# Tuning a minibinder against an EfeO-type cupredoxin-like protein

The surface in question is a helix and the loop leading into it, near the N-terminus of an EfeO-type cupredoxin-like domain-containing protein from Kyrpidia spormannii. It mixes greasy side chains with arginines, and an 89-residue helical minibinder starts out lying across it.

Target sequence: MNRRVAKGSGRGRQLPPTRPTQLRRTIVRFAKRHARELTPGWHQEIVTSGPLNRRGFCRTVTVTPPSDNTQHISLVINPNYKLGPDGKLHDAYTPGDITVKAGQPVELTIYNLGKKGHPFISSALGVNVPVQGSQGTGEPAVFKTTFTPQKPGKYTWVCGLPCDGENNQWAMSHDNYMMGYITVQ

Starting binder: QDDEDVSNEETANAIREVVKNGSKKLQRELLQILKKGELESIANILRYFSGKEVLFFLSKLRGVVSSDDDEDFYLKLTKYLASKGLFNQ

In silico complex, binder last:
């Protein structure tokens, strides 16, 4: 019940929030200061670049976003909703199986409608999305990861925490509930 | 032109570069800068992200949270952005 505030823990260093204009300026100056570290291939383009653009960024600091070849996949966790063949409602990711292309980036977006965390894990693909629960206000918790699968194959994903507890975790051992497959082609 | 004319959109582009191309050290420095700002100001900048970009940004910041103060800010920011609908843009 009673927690004592630790004395001398830096409470005297609380400052007022940075004004919006100063915040924007600080962020942009920070990015400009580190421009070489922020743009792949920066050093080669510096040797051949033309004049700076009028914002003070070197033109050779090319913002090259990932190509439009990125495959965008959305998954929804709907807890205790998907009817199973046992006549009961279960936790499930929807869809439970996905197909992606090798060598192209994949961006997974995961919408969690429930209050419990449901990490999305596919260890062979290096995917571990720490999907946490929503705040219970009706708004989903949303999480995203990007990965680029290299080798064609069929890979398992699983939920990384116990779930479907009202049904003895049945969903964790049944395809298209709290486990499934990522097919890389 | 003075740096004080920096728009929300220019600032969003700067953040985008740090989260996409920056080291964890730079992303941690960005976290410290953002911790000093108002949540509303951050949200106004992030309007220029798609919803998926906002989630990517949050995933990168989560990766550099290291103190209780960092964690408190991260959770408040995430809740605020959700409340303003920024994940659905």
């Amino acid at each position: 019940m009673n927690r004592r505030v630790a004395k001398g823990s830096g409470r005297g260093r609380q400052l007022p929030p940075t004004r919006p204009t100063q915040l924007r300026r600080t962020i942009v100056r920070f990015a400009k200061r580190h421009a070489r570290e922020l743009t792949p291939g920066w050093h080669q383009e510096i040797v051949t670049s033309g004049p700076l653009n009028r914002r003070g960024f070197c033109r050779t600091v090319t913002v090259t976003p990932p190509s439009d070849n990125t495959q965008h996949i959305s998954l929804v966790i709907n807890p205790n909703y998907k009817l199973g063949p046992d006549g009961k409602l279960h936790d499930a990711y929807t869809p439970g199986d996905i197909t992606v292309k090798a060598g192209q980036p994949v961006e997974l977006t995961i919408y969690n409608l429930g209050k419990k965390g449901h990490p999305f894990i596919s260890s062979a693909l290096g995917v571990n999305v720490p999907v946490q629960g929503s705040q219970g206000t009706g708004e989903p918790a949303v999480f995203k990861t990007t990965f680029t699968p290299q080798k064609p194959g069929k890979y398992t994903w699983v939920c990384g925490l116990p779930c479907d507890g009202e049904n003895n975790q049945w969903a964790m051992s049944h395809d298209n509930y709290m486990m499934g497959y990522i097919t890389v082609q | 032109q003075d740096d004080e004319d920096v728009s929300n959109e220019e600032t969003a582009n700067a953040i985008r570069e740090v989260v996409k191309n920056g080291s964890k050290k730079l992303q941690r420095e960005l976290l410290q800068i953002l911790k000093k700002g108002e949540l509303e100001s951050i949200a106004n900048i992030l309007r220029y992200f798609s919803g998926k970009e906002v989630l990517f940004f949050l995933s990168k910041l989560r990766g550099v949270v290291s103190s209780d103060d960092d964690e408190d800010f991260y959770l408040k920011l995430t809740k605020y952005l959700a409340s303003k609908g920024l994940f659905n843009q």

All structures and binding changes here are computed predictions, and none has been confirmed by experiment. Each variant is compared with the parent, the best design up to that point.

At the outset, the binder's Val6, Thr11, Ala14 and Ile15 cover the target's Arg24, Ile27 and Val28. Farther along, binder residues Val18, Leu26 and Ile33 gather around the target's Phe30.

## Along the target's N-terminal helix

The first variant combines Val6Ala, Ser83Thr and Phe87His, and the calculation shows no preference. The binder shifts, with Ala6 keeping its backbone hydrogen bond to target Arg24 and its packing on Arg24 and Val28, but losing Arg25. Positions 83 and 87 give up only faint contacts, while binder Asp5 picks up target Thr21.

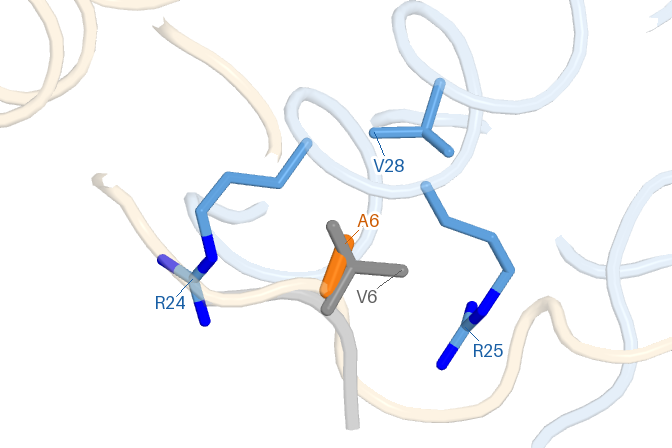
Val6Ala near target Arg24, Arg25 and Val28, with the old binder laid onto the new pose, the old side chain gray, the new one orange and target residues blue. These views use one predicted model apiece and draw its polar contacts as dashes; the description keeps to bonds found in a majority of the models.

Thr11Glu, Glu17Leu and Lys20Tyr together are disfavored by the calculation. No reliable binding pose emerges, so there are no new contacts to read. Of the three original helix 1 residues, only Thr11 packs firmly, against target Arg24 and Ile27. That makes it the suspect, though this variant cannot separate the swaps.

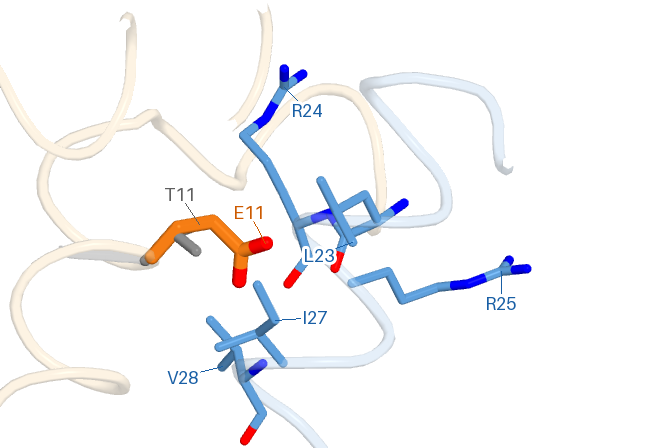
Thr11Glu near target Arg24, Ile27 and Val28, with the variant laid onto the parent's pose.

With Glu4Leu, Glu17Asp and Leu55Gln, predicted binding holds level. In a shifted pose, Leu4 makes a backbone hydrogen bond to target Arg25, and Asp17 settles against target Leu38. Gln55, like the leucine before it, finds no lasting partner.

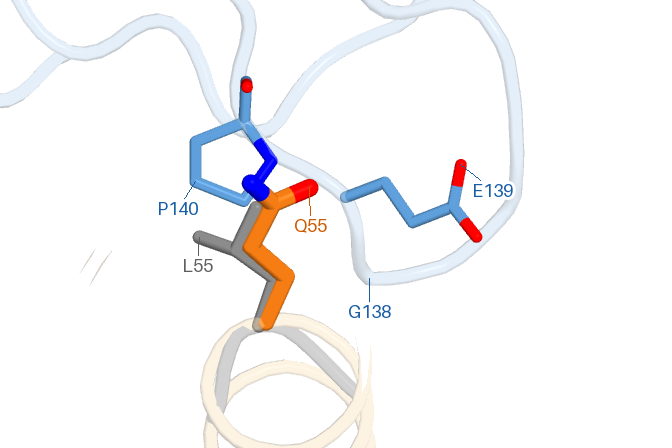
Leu55Gln near target Gly138, Glu139 and Pro140, with the old binder laid onto the new pose.

Glu38Pro is neither favored nor disfavored. The glutamate, in the loop after binder helix 2, rests on target Pro17. The pose moves and the proline only grazes Pro17 and Thr18, suggesting that this contact carries little weight.

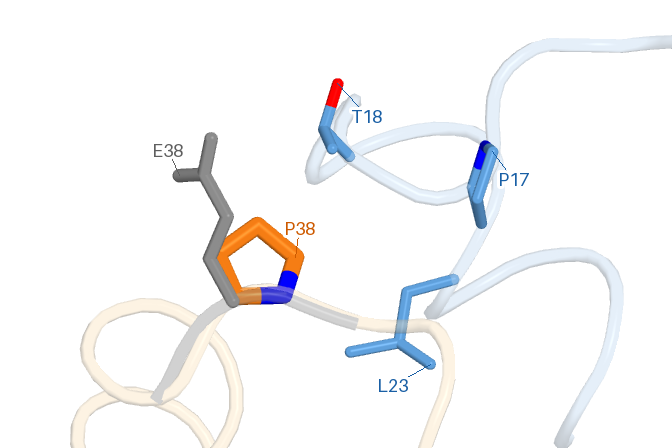
Glu38Pro beside target Pro17 and Thr18, with the old binder laid onto the new pose.

The calculation disfavors Thr11Glu on its own. Again the binder has no dependable pose, so this swap is enough to account for the earlier setback. A glutamate near target Arg24 might look like a salt bridge in waiting, but the threonine also packs on Ile27. A longer, charged side chain probably fits poorly in that snug, partly greasy spot.

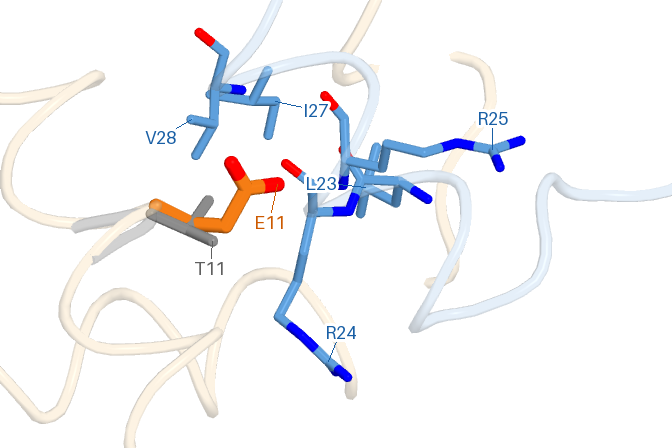
Thr11Glu alone near target Arg24 and Ile27, with the variant laid onto the parent's pose.

## Binder helix 4 and the surrounding loops

The pair Glu17Ile and Leu55Ile is favored by the calculation and becomes the parent. Where Glu17 only brushed the target, Ile17 packs on its Leu38 and Phe57. Position 55 in helix 4 goes from no stable contact to lying against target Val76 and Tyr111.

The binder also repositions: its Ser23 hydrogen-bonds with target Glu37, its Ser59 with the backbone of target Gly138, and its Arg62 reaches target Pro79. Burying more hydrophobic surface is a plausible reason for the gain, but neither swap can claim it alone.

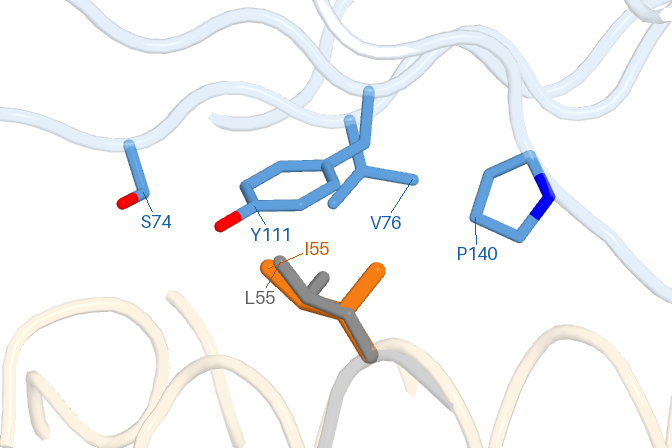
Leu55Ile among target Ser74, Val76, Tyr111 and Pro140, with the old binder laid onto the new pose.

Lys24Leu with Ile55Pro leaves the prediction essentially unchanged. Binder position 24 stays off the interface, and Pro55 covers target Val76 and Tyr111 just as isoleucine does. Either compact, nonpolar side chain seems to serve.

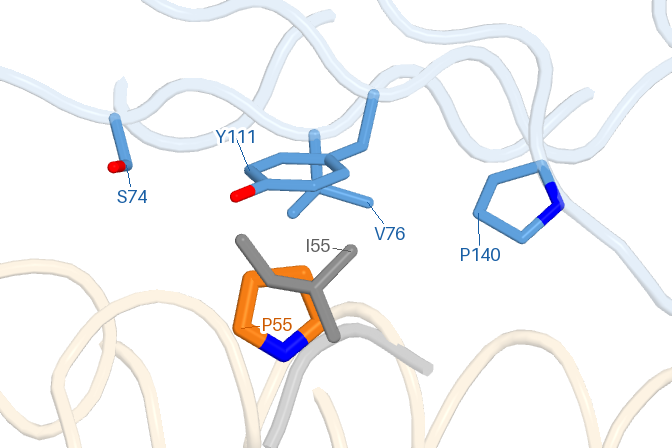
Ile55Pro beside target Val76, Tyr111 and Pro140.

The calculation is also indifferent to Glu38Arg plus Asn88Gln. Binder Arg38 still leans on target Pro17 despite the reversed charge. Near the binder's C-terminus, Gln88 retains the packing on target Ile73 and Ser74 and the hydrogen bond to the Ser74 backbone, but drops a second bond to that serine. The links from binder Ser23 to target Glu37 and binder Arg62 to target Leu113 also lapse, at no evident cost.

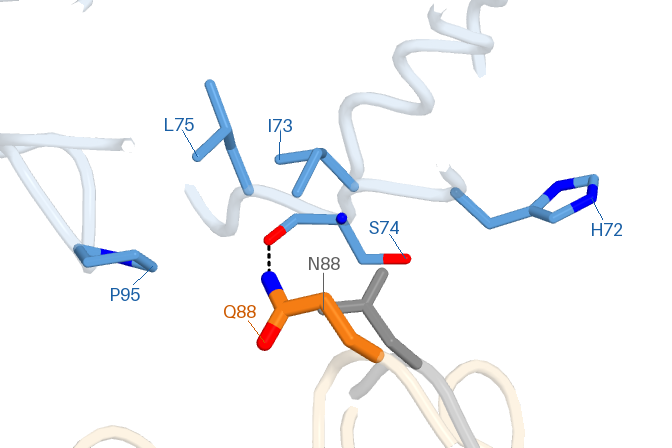
Asn88Gln next to target His72, Ile73 and Ser74.

## Around the target's Tyr81

Leu75Asp comes out even with the parent. The leucine, in binder helix 5, packs on target Tyr81 and Lys82, whereas the aspartate holds no consistent contact. Binder Arg62 also lets go of target Leu113. The leucine's packing appears dispensable, and this swap is not kept here.

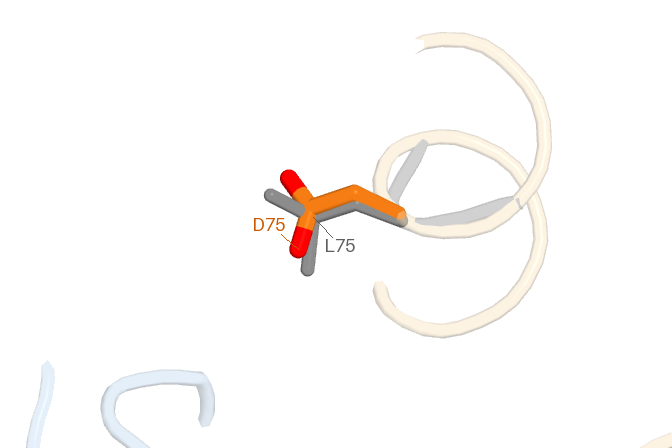
Leu75Asp, with the old binder laid onto the new pose and no target residue close enough to draw.

Combining Ile17Ala, Glu71Lys and Leu75Asp gives a variant the calculation favors, and all three swaps carry forward. Lys71 packs on target Leu89, which the glutamate only skimmed. Meanwhile, Ala17 loses target Phe57 and hardly reaches Leu38, and Asp75 merely brushes target Tyr81 and Lys82.

These contacts do not readily explain the gain. Since Leu75Asp alone is neutral, the other swaps or the combination presumably matter. Position 17 evidently does not need a large hydrophobic residue.

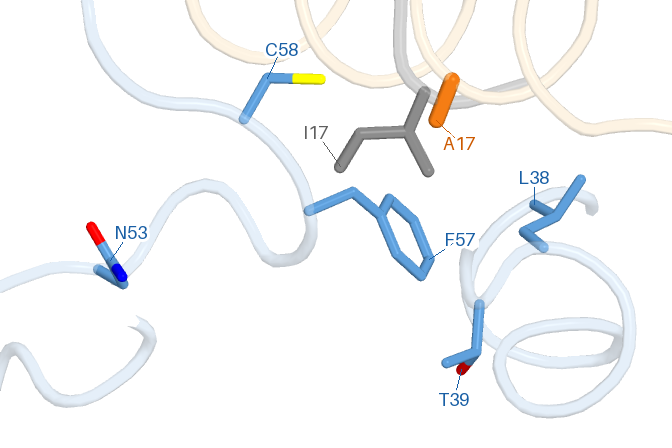
Ile17Ala near target Leu38, Thr39 and Phe57.

## The binder's N-terminus and helices 3 to 5

Asp5Asn makes no appreciable difference to the calculation. This loop residue goes from glancing contact with target Thr21 and Arg25 to nothing persistent, so its negative charge seems to contribute little despite the nearby arginines.

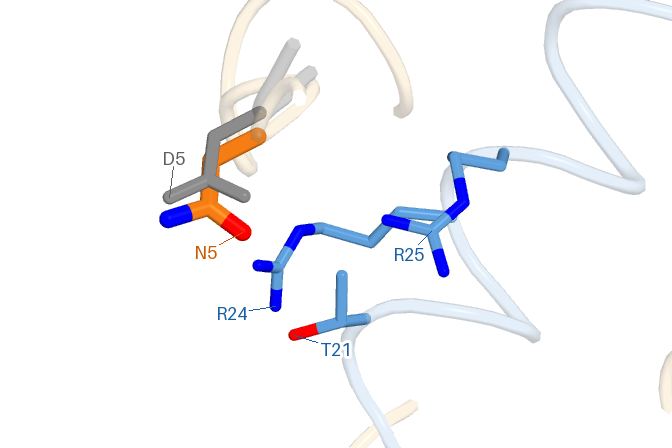
Asp5Asn near target Thr21, Arg24 and Arg25.

Glu53Ala with Arg62Thr is strongly disfavored by the calculation. Binder position 53 has no regular partner before or after. Arg62, however, hydrogen-bonds to target Asn78 and the Pro79 backbone while packing on Pro79 and Tyr81, and threonine does none of this. The pose shifts, and binder Phe87 and Asn88 lose backbone-mediated hydrogen bonds with target Ser74.

Losing the arginine is the likely cause, although it is not tested alone. Its long stem can lie against rings while its tip donates hydrogen bonds, a reach threonine lacks.

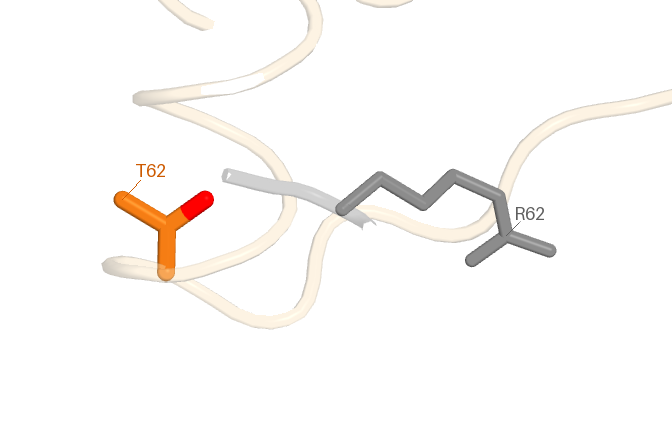
Arg62Thr, with the old binder laid onto the new pose and no target residue within drawing range.

For Tyr48Phe, the calculation returns a tie. Neither ring in binder helix 3 engages the target steadily, so the removed hydroxyl has no apparent interface role. A new contact between binder Asp3 and target Arg25 brings no clear benefit.

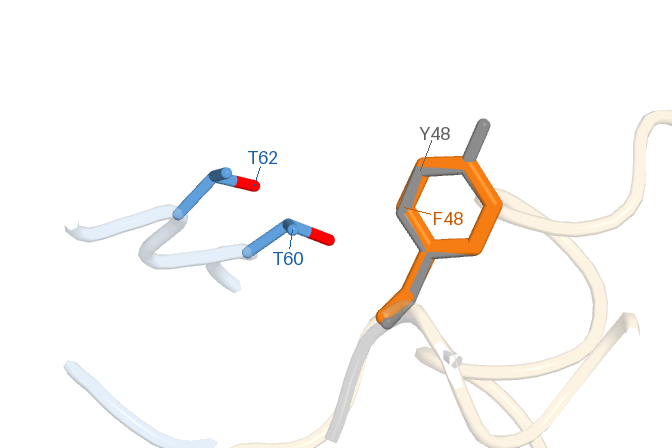
Tyr48Phe with target Thr60 and Thr62.

Glu38Met and Gly63Pro together are neutral as well. Met38 trades packing on target Pro17 for a light touch on Thr18, and position 63 in helix 4 remains unengaged. Binder position 38 has now accepted very different chemistries with little predicted effect.

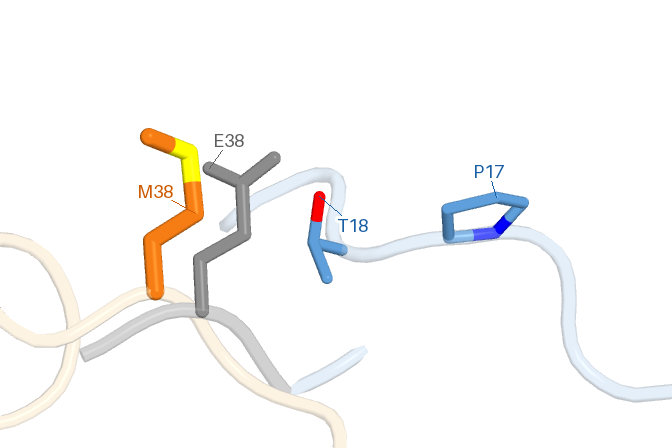
Glu38Met beside target Pro17 and Thr18.

Thr78Leu is strongly favored by the calculation and is kept. The threonine in binder helix 5 scarcely reaches the target's Asn78, but leucine packs against that residue as well as target Val76 and Thr94. Binder Lys71 also gains contact with target Tyr81. This single swap owns the improvement, probably because the longer hydrophobic side chain fills space that threonine leaves open.

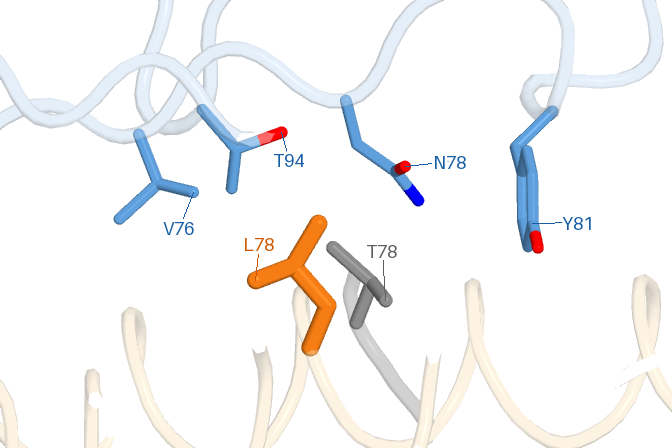
Thr78Leu among target Val76, Asn78, Tyr81 and Thr94.

## The whole interface

The Thr78Leu variant is the best design overall, with a confidently modelled interface, and the calculation favors it over the start by a wide margin. It carries Glu17Ala, Leu55Ile, Glu71Lys, Leu75Asp and Thr78Leu.

Final binder: QDDEDVSNEETANAIRAVVKNGSKKLQRELLQILKKGELESIANILRYFSGKEVIFFLSKLRGVVSSDDDKDFYDKLLKYLASKGLFNQ

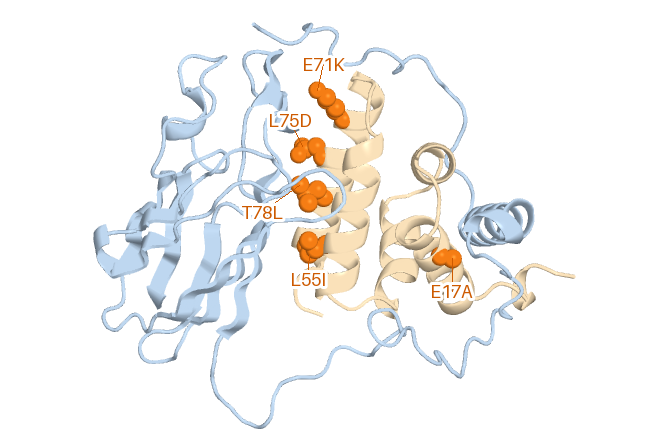
The final complex, with the target pale blue, the binder pale orange and side chains that differ from the start shown as orange spheres.

The predictions favor a binder that grips two surfaces. On the target's N-terminal helix, they favor compact Thr11 against Arg24 and Ile27, with the binder's Ile15, Val18, Leu26, Leu30 and Ile33 covering Ile27, Phe30 and Leu38. Those five hydrophobic positions are never varied, so their role is inferred from contacts alone.

On the target's strands and neighboring loops, the clearest preference is for hydrophobic leucine at binder position 78, reaching Val76 and Thr94. A long hydrogen-bond donor at 62 appears important for target Asn78, Pro79 and Tyr81, and a compact nonpolar residue at 55 suits target Tyr111. Binder positions 5, 17, 38, 48 and 75 look forgiving. The changes to avoid, by these predictions, are glutamate at 11 and, most likely, shortening Arg62.